# Fitting a minibinder to a Fido domain

The chemical problem at this site was one of mixed character: its helices and loops set hydrocarbon side chains among polar and charged ones, and a partner had to accommodate them all. The target was a Fido domain-containing protein from unclassified Candidatus Micrarchaeota, possibly a single domain of it. All structures and binding outcomes here were predicted by computation, not measured.

Target sequence: MFNYLSKEAVIEINRIITAQYNQPHVAIAEANLEHLLESVKHYGENIADEEEKLLKKAAFLLYHLAFDAHAFVDGNKRTALSTTQAFLSLNSYSISVGIGEGETMARFIKETAEGKQSINSICRWLKSVSGKV

Starting binder, 68 residues: MSRRRDRDRDDDDDDFDWEDDLLIMNAILARLAELMLEGGNLSPEQRRRLLRAAARAKESLREALERR

The two are predicted to dock like this:
């Protein structure tokens, strides 16, 4: 059984991010966020391999938080990444990005926010940058 | 090299500076771990996992800096 984030945890992640970057912390679509977080619990449940199941759920979460949930006025990309890391961390995984890989990560997240990356491509990326901790 | 984001135009405000964003991710994990007592949003198990993840991320950054 996986551990899932509450709506309140994700809102708090955005508050921390927007405070760090002097941006307004405004949640504008809490119903969309709540629906997304519930959908993550059901997404990928037919997958037998536990690691693949977790990574598919994480990819689904990252995709929708970055691209179309529009949960916040500011910080949606950074919130999407940090929320995905928190979700993985709750389930004994972690994104690990090396010194030369940060700009590649940033480009990938920007492309995700523009709808240019599929859930499957995000899952492949997460598999390449995540490990069990 | 200090203010790369200030040199870019406003249309790139959400672009990542990966060094800053990694530090913020670690702070977020630690902060979430502390919030369980205030709002009941995390179980004790979830709090422990976030603190462990934050500690590992901090250690990984320190190791990367030492390899320079």
């Amino acid at each position: 059984m996986f551990n899932y984030l509450s709506k309140e945890a994700v809102i708090e992640i955005n508050r921390i991010i927007t405070a760090q970057y002097n941006q307004p912390h405004v949640a504008i679509a809490e119903a969309n966020l709540e629906h997304l977080l519930e959908s993550v619990k059901h997404y990928g449940e037919n997958i037998a391999d536990e690691e693949e199941k977790l990574l598919k759920k994480a990819a689904f979460l990252l995709y929708h938080l970055a691209f179309d949930a529009h949960a916040f006025v500011d910080g949606n990309k950074r919130t999407a990444l940090s929320t995905t890391q928190a979700f993985l961390s709750l389930n004994s995984y972690s994104i690990s990005v090396g010194i030369g890989e940060g700009e590649t990560m940033a480009r990938f997240i920007k492309e995700t926010a523009e709808g240019k990356q599929s859930i499957n491509s995000i899952c492949r990326w997460l598999k390449s940058v995540s490990g069990k901790v | 090299m200090s203010r790369r984001r200030d040199r870019d135009r406003d249309d790139d405000d959400d672009d990542f500076d990966w060094e800053d964003d990694l530090l913020i991710m670690n702070a977020i994990l630690a902060r979430l771990a502390e919030l369980m007592l205030e709002g009941g949003n995390l179980s004790p198990e979830q709090r422990r996992r976030l603190l462990r993840a934050a500690a590992r991320a901090k250690e990984s950054l320190r190791e990367a800096l030492e390899r320079r």

The starting design could not be placed on the target with confidence. Each step made one or more swaps in the binder and was compared with the baseline, the best design up to that point.

## Helix 2 and the helical face

The first step made one change, R31→Y in helix 2, and the predicted outcome was a decline in binding. Neither version had a reliable pose, so no contact could explain the result.

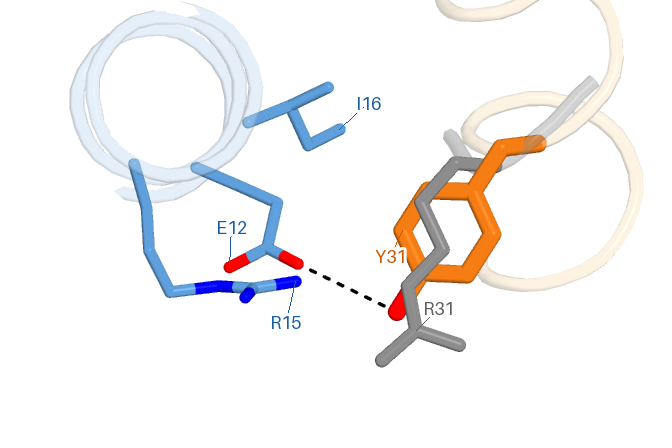
R31→Y near target E12, R15 and I16, with the old side chain in gray, the new in orange and target residues in blue. Each close-up shows one of several predicted models, with close polar atoms joined by dashes; only those that persist from model to model count as bonds in the text.

Set against the baseline, the L32→M variant was predicted to bind more tightly. A defined pose emerged, with the methionine resting on target A9 and I13. Its flexible, unbranched chain may have fitted this nonpolar patch better than leucine. The swap was kept.

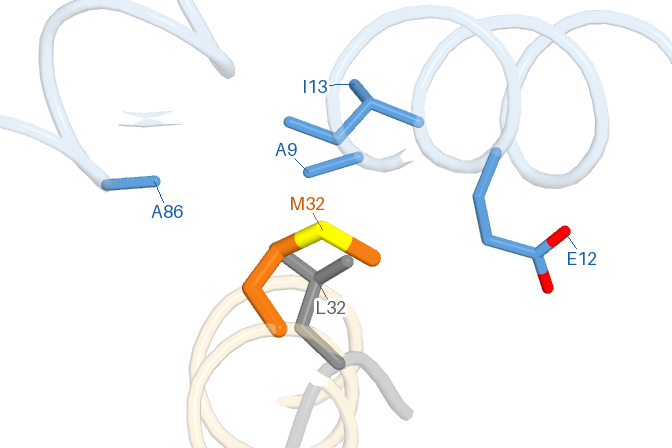
L32→M with target A9, E12, I13 and A86.

For this binder, D21→T + R52→Q was predicted to hinder binding greatly. Binder D21 had made a hydrogen bond to target Y21 and a salt bridge to target R78, while R52, in helix 3, only grazed target V133. The variant had no dependable pose. Loss of the carboxylate was the likelier cause, though neither swap was tested alone.

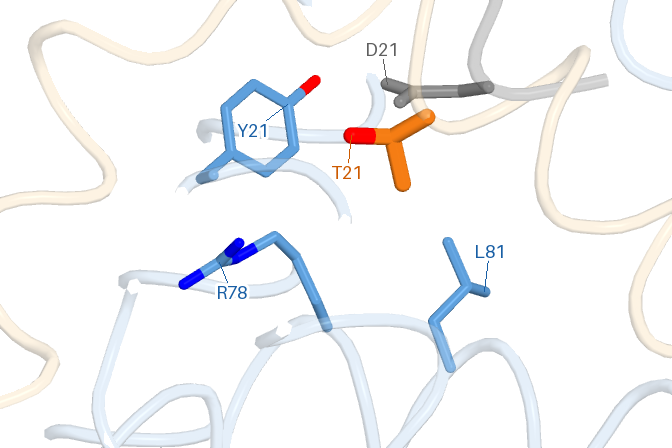
D21→T with target Y21, R78 and L81.

## The loop before helix 2

The variant D13→P + F16→W gave a large gain in predicted affinity and became the baseline. The aspartate had held no lasting contact, whereas proline lay against target K77, A106, I109 and K110. The phenylalanine had rested on target A106, but tryptophan settled on target K77 and R78. Elsewhere, binder M36 left target L90. Proline can stiffen a loop, and an indole ring suits long, cationic side chains, so either swap or both could have been responsible.

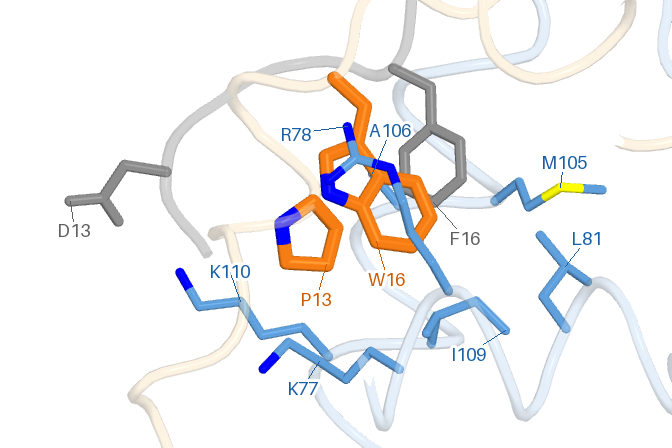
D13→P + F16→W with target K77, R78, A106, I109 and K110.

## Where helices 2 and 3 met the target

With R4→N + L29→Y, predicted affinity went sharply down. Binder position 4 engaged nothing before or after. In helix 2, L29 had packed against target S89 and L90, and tyrosine retained only S89. Binder Q46 lost hydrogen bonds to target F2 and N3, R49 left target N91, and M36 returned to target L90. The ring may have been too bulky, dislodging helix 3.

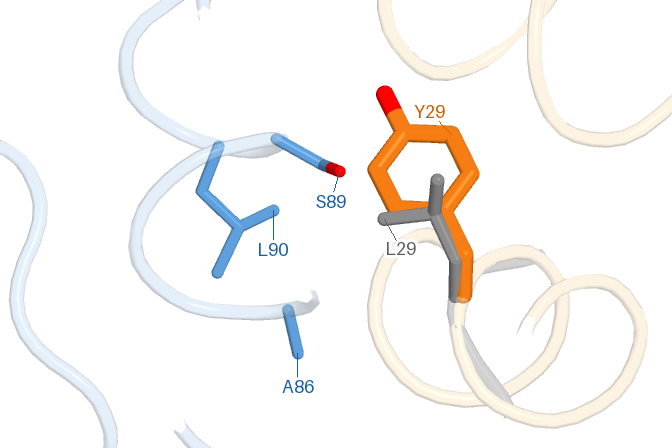
L29→Y with target A86, S89 and L90.

According to the model, P13→M + L29→F likely diminished binding, and by a wide margin. No convincing pose remained in place of the proline's packing around target A106 or the leucine's on target S89 and L90. A second aromatic at position 29 strengthened the suspicion of crowding, but removing the proline could also have been costly.

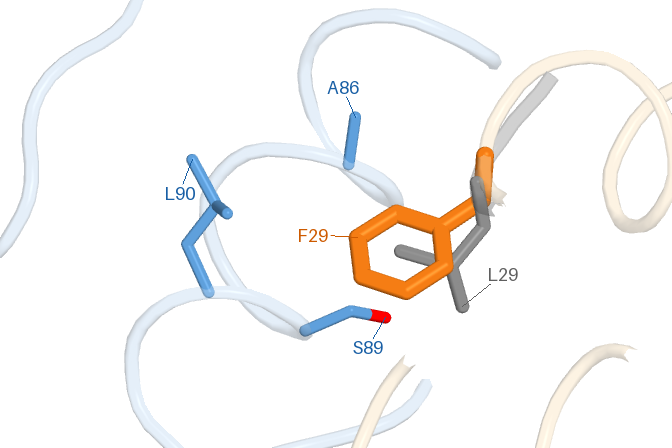
L29→F with target A86, S89 and L90.

The next change was A33→L + R49→Y, and the predicted outcome was a steep decline. Binder position 33 traded a faint touch on target L90 for one on S89, and position 49 moved from target N91 to S92 and V133. Binder M36 took up target L90, while L29 lost it, M25 lost target S82, and D11 lost its salt bridge to target R78. Such scattered losses suggested that the added bulk had shifted the whole binder.

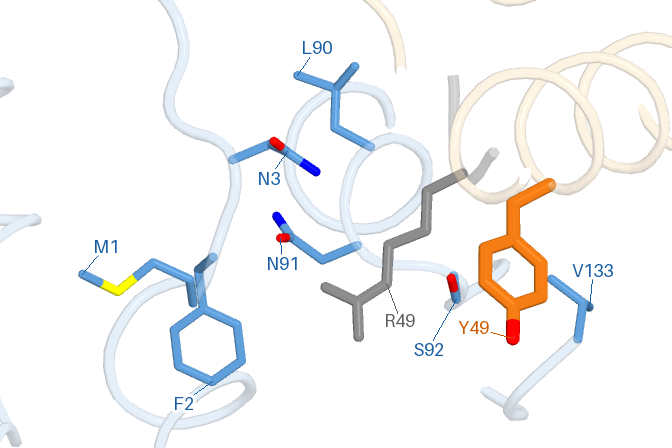
R49→Y with target N3, L90, N91, S92 and V133.

Compared with the baseline, R52→F + A53→N + R56→F was predicted to bind far more weakly. In helix 3, R52 had lacked a stable contact, but A53 had sat on target L90, and R56 had hydrogen-bonded to the backbone of target S89 and leaned on V133. The pose became uncertain. Plausibly, asparagine was too large and polar beside the leucine, or phenylalanine's inability to donate that hydrogen bond mattered.

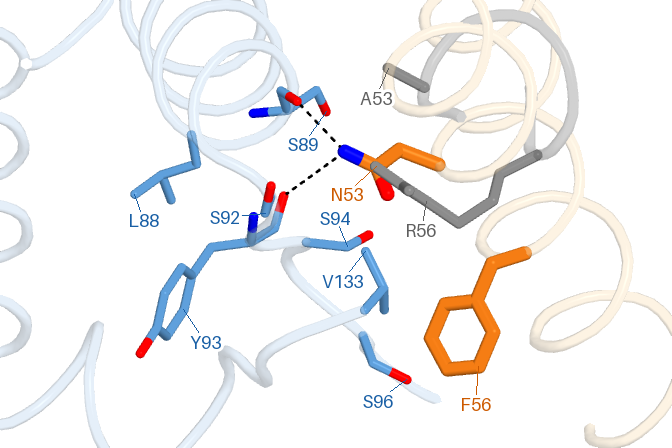
A53→N + R56→F with target L88, S89, S92 and V133.

## Helix 1 and the start of helix 3

The swap R9→M was predicted to be neutral for binding and was not kept. Neither side chain at this helix 1 position engaged the target steadily, which probably explained the indifference.

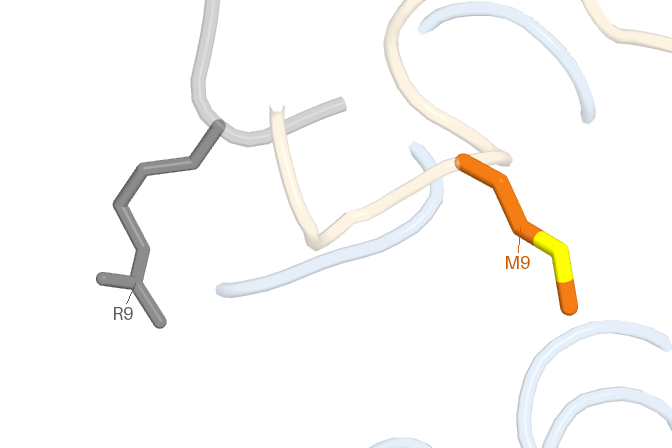
R9→M, with the old binder laid onto the new pose and no target residue near enough to draw.

The Q46→E variant showed a large loss of predicted affinity. The glutamine, in helix 3, had hydrogen-bonded to target N3 and the backbone of target F2, whereas glutamate merely rested on N3. Binder L29, M32 and R49 lost target L90, L5 and N91 respectively, and M36 again moved onto L90. Glutamate has almost the same shape but cannot donate a side-chain hydrogen bond, so the amide appeared to anchor this end of the interface.

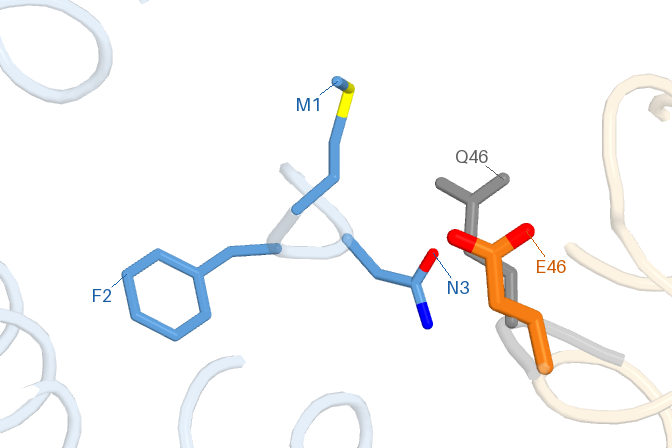
Q46→E with target M1, F2 and N3.

For D11→E, predicted affinity stayed about flat, and the baseline stood. The aspartate had formed a salt bridge with target R78. The longer glutamate paired with target K77 instead and made backbone-involving hydrogen bonds with target G75 and K77, but it also approached the like charge of target D74.

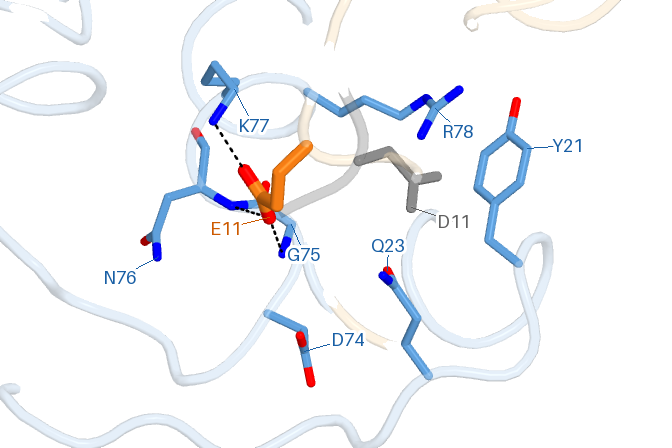
D11→E with target D74, G75, K77 and R78.

By the model's account, D11→T likely had little effect on binding either, and it was set aside. Threonine gave up the salt bridge and only brushed target K77, while binder Q46 lost its backbone hydrogen bond to target N3. Together, the two steps implied that a charge at position 11 was dispensable.

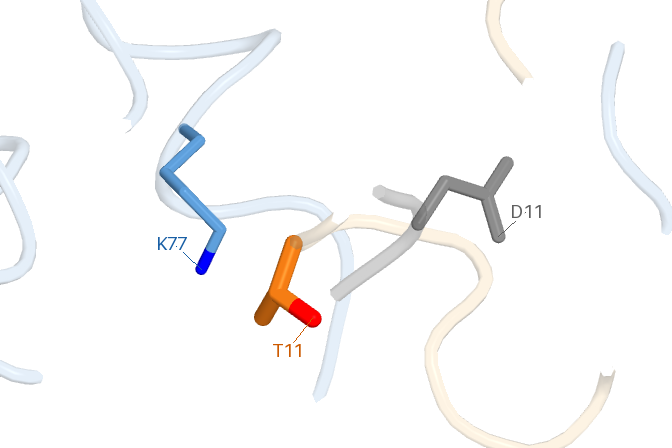
D11→T with target K77, the old binder laid onto the new pose.

Three changes were then made together, D10→H + D11→N + D20→L, and the predicted outcome was a severe decline. Previously unengaged, position 10 now packed on target Y21 and bonded through its backbone to target R78. Asparagine replaced the salt bridge with hydrogen bonds to target Q23, D74 and K77, and leucine lost D20's light touch on target Y21. Binder D21 and L29 gained packing on target R78 and Q85, but L29 lost target L90, M32 lost target L5, and M36 slid from target N3 to L90. Removing three acids near a basic patch may have outweighed the new contacts.

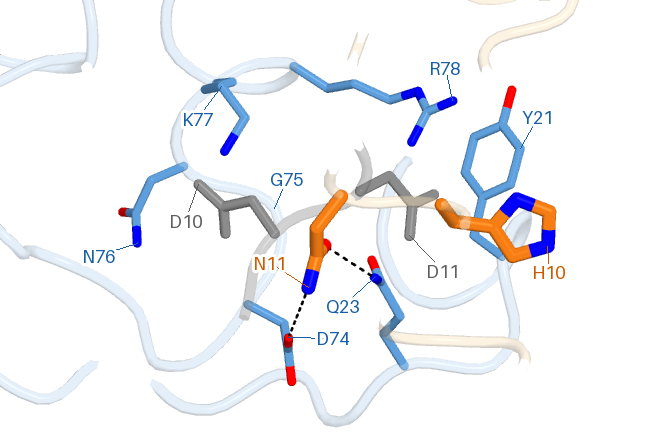
D10→H + D11→N with target Y21, Q23, D74, K77 and R78.

## Helix 2 and its surroundings

Relative to the baseline, A27→M + I28→V + L29→T was predicted to bind more tightly, and all three swaps were carried forward. Methionine just reached target Q20, where alanine had made no lasting contact. Valine kept target I13 and I16 and exchanged I17 for S82. Threonine replaced leucine's packing with light touches on target Q85, A86, S89 and L90. Binder W18 shifted from target A106 toward V97 and lost a hydrogen bond to target G102, and Q46 lost its backbone bond to target N3. Smaller side chains may have let helix 2 seat better, consistent with the setbacks involving aromatics at 29, although no swap was isolated.

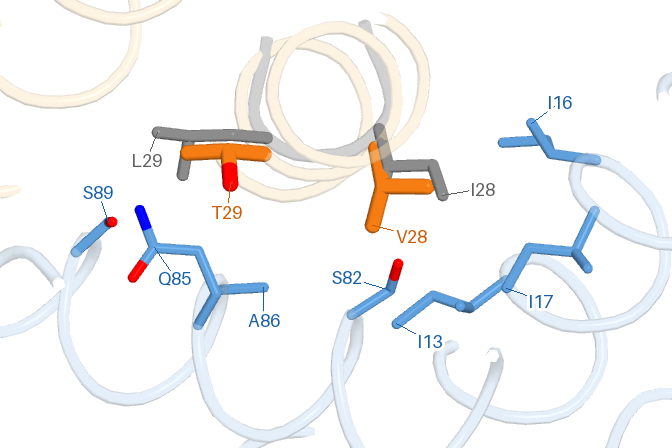
I28→V + L29→T with target I13, I16, S82, Q85, A86 and S89.

For this new baseline, D14→G + I24→V was predicted to be roughly neutral and was not adopted. Glycine surrendered a salt bridge to target K110 and scarcely met target A106, while valine packed on target Q20 and Y21 as isoleucine had. The bridge may have been too exposed to contribute much.

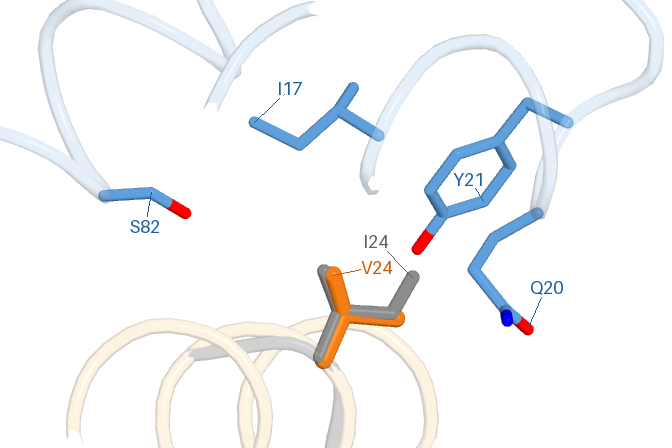
I24→V with target I17, Q20, Y21 and S82.

The D8→V variant came out near parity in predicted affinity, leaving the baseline in place. Neither residue held onto the target. Binder D10 lost a hydrogen bond to target G75, D11 gained packing on target K77, and Q46 recovered its backbone bond to target N3, with no evident net effect.

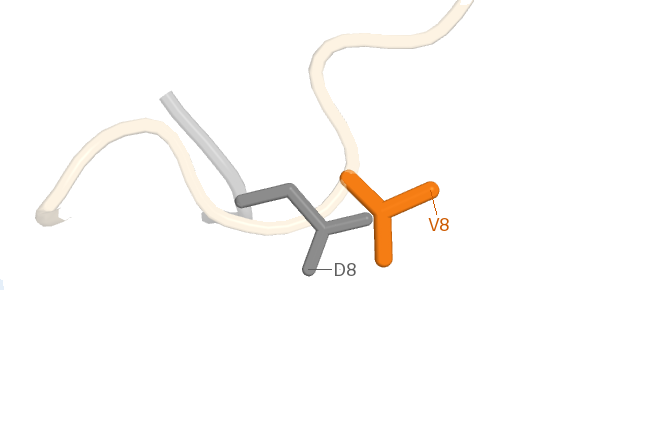
D8→V, with no target residue near enough to draw.

With W18→E + D20→Y, predicted affinity was again about level, and the pair was dropped. Tryptophan had covered target L81, V97, G102 and M105, of which glutamate kept only G102. Tyrosine turned a faint touch on target Y21 into packing and added a hydrogen bond to target Q20. The bonds of binder D10 and Q46 changed as in the previous step. A gain at 20 may have offset a loss at 18, or neither mattered much.

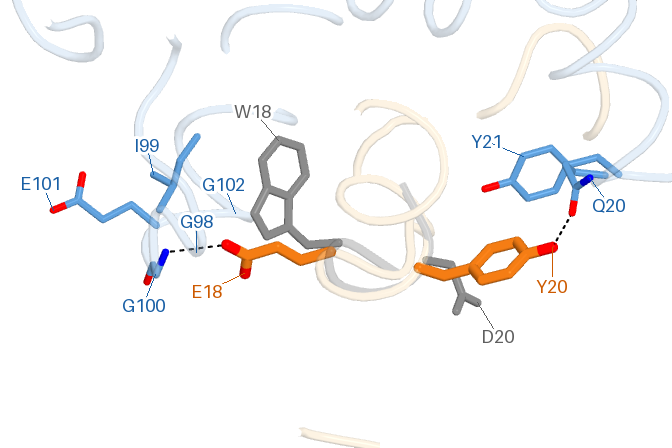
W18→E + D20→Y with target Q20, Y21 and G102.

The model indicated that D8→V + D14→G + L42→A likely left binding much as it was, so these swaps were not retained. Position 8 stayed unengaged, glycine again forfeited the bridge to target K110, and alanine lost the loop leucine's slight contact with target N3. Binder D10 lost its bond to target G75, and D11 neared the like charge of target D74. All three swapped positions seemed peripheral.

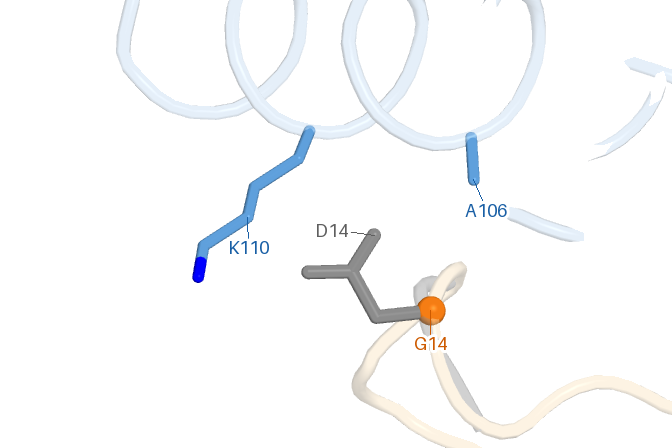
D14→G with target A106 and K110.

## What this target wanted

The best design carried D13→P + F16→W + A27→M + I28→V + L29→T + L32→M. It had a confidently modelled interface and was predicted to bind far better than the start.

Final binder: MSRRRDRDRDDDPDDWDWEDDLLIMNMVTARMAELMLEGGNLSPEQRRRLLRAAARAKESLREALERR

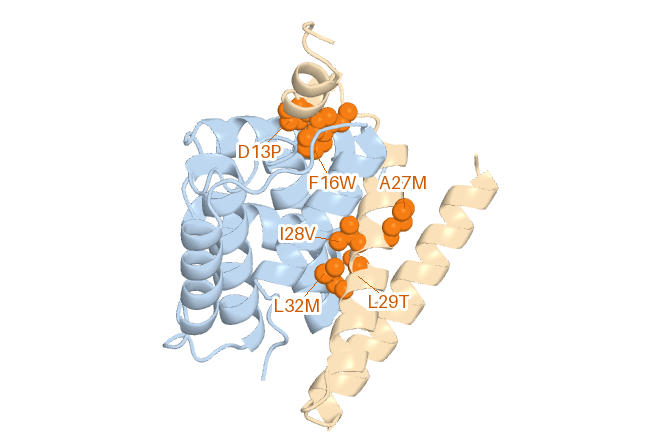
The final complex, with the target in pale blue, the binder in pale orange and side chains that differ from the start as orange spheres.

The predictions favored a nonpolar stripe on helix 2, with M32 on target A9 and I13, V28 on target I13 and I16, and a small residue at 29. At the basic patch, they favored the P13 and W16 pair against target K77, R78 and K110, and probably an acid at 21 for target R78 and Y21. In helix 3, they favored an amide at 46 for target F2 and N3 and, less certainly, A53 on target L90 and arginines at 49 and 56.

Binder positions 8, 9, 11, 14, 24 and 42 tolerated the swaps that left predicted affinity level. The predictions disfavored tyrosine at 31, glutamate at 46, and combinations that put an aromatic at 29, added bulk near target S89 and L90, or stripped several acids from beside the basic patch.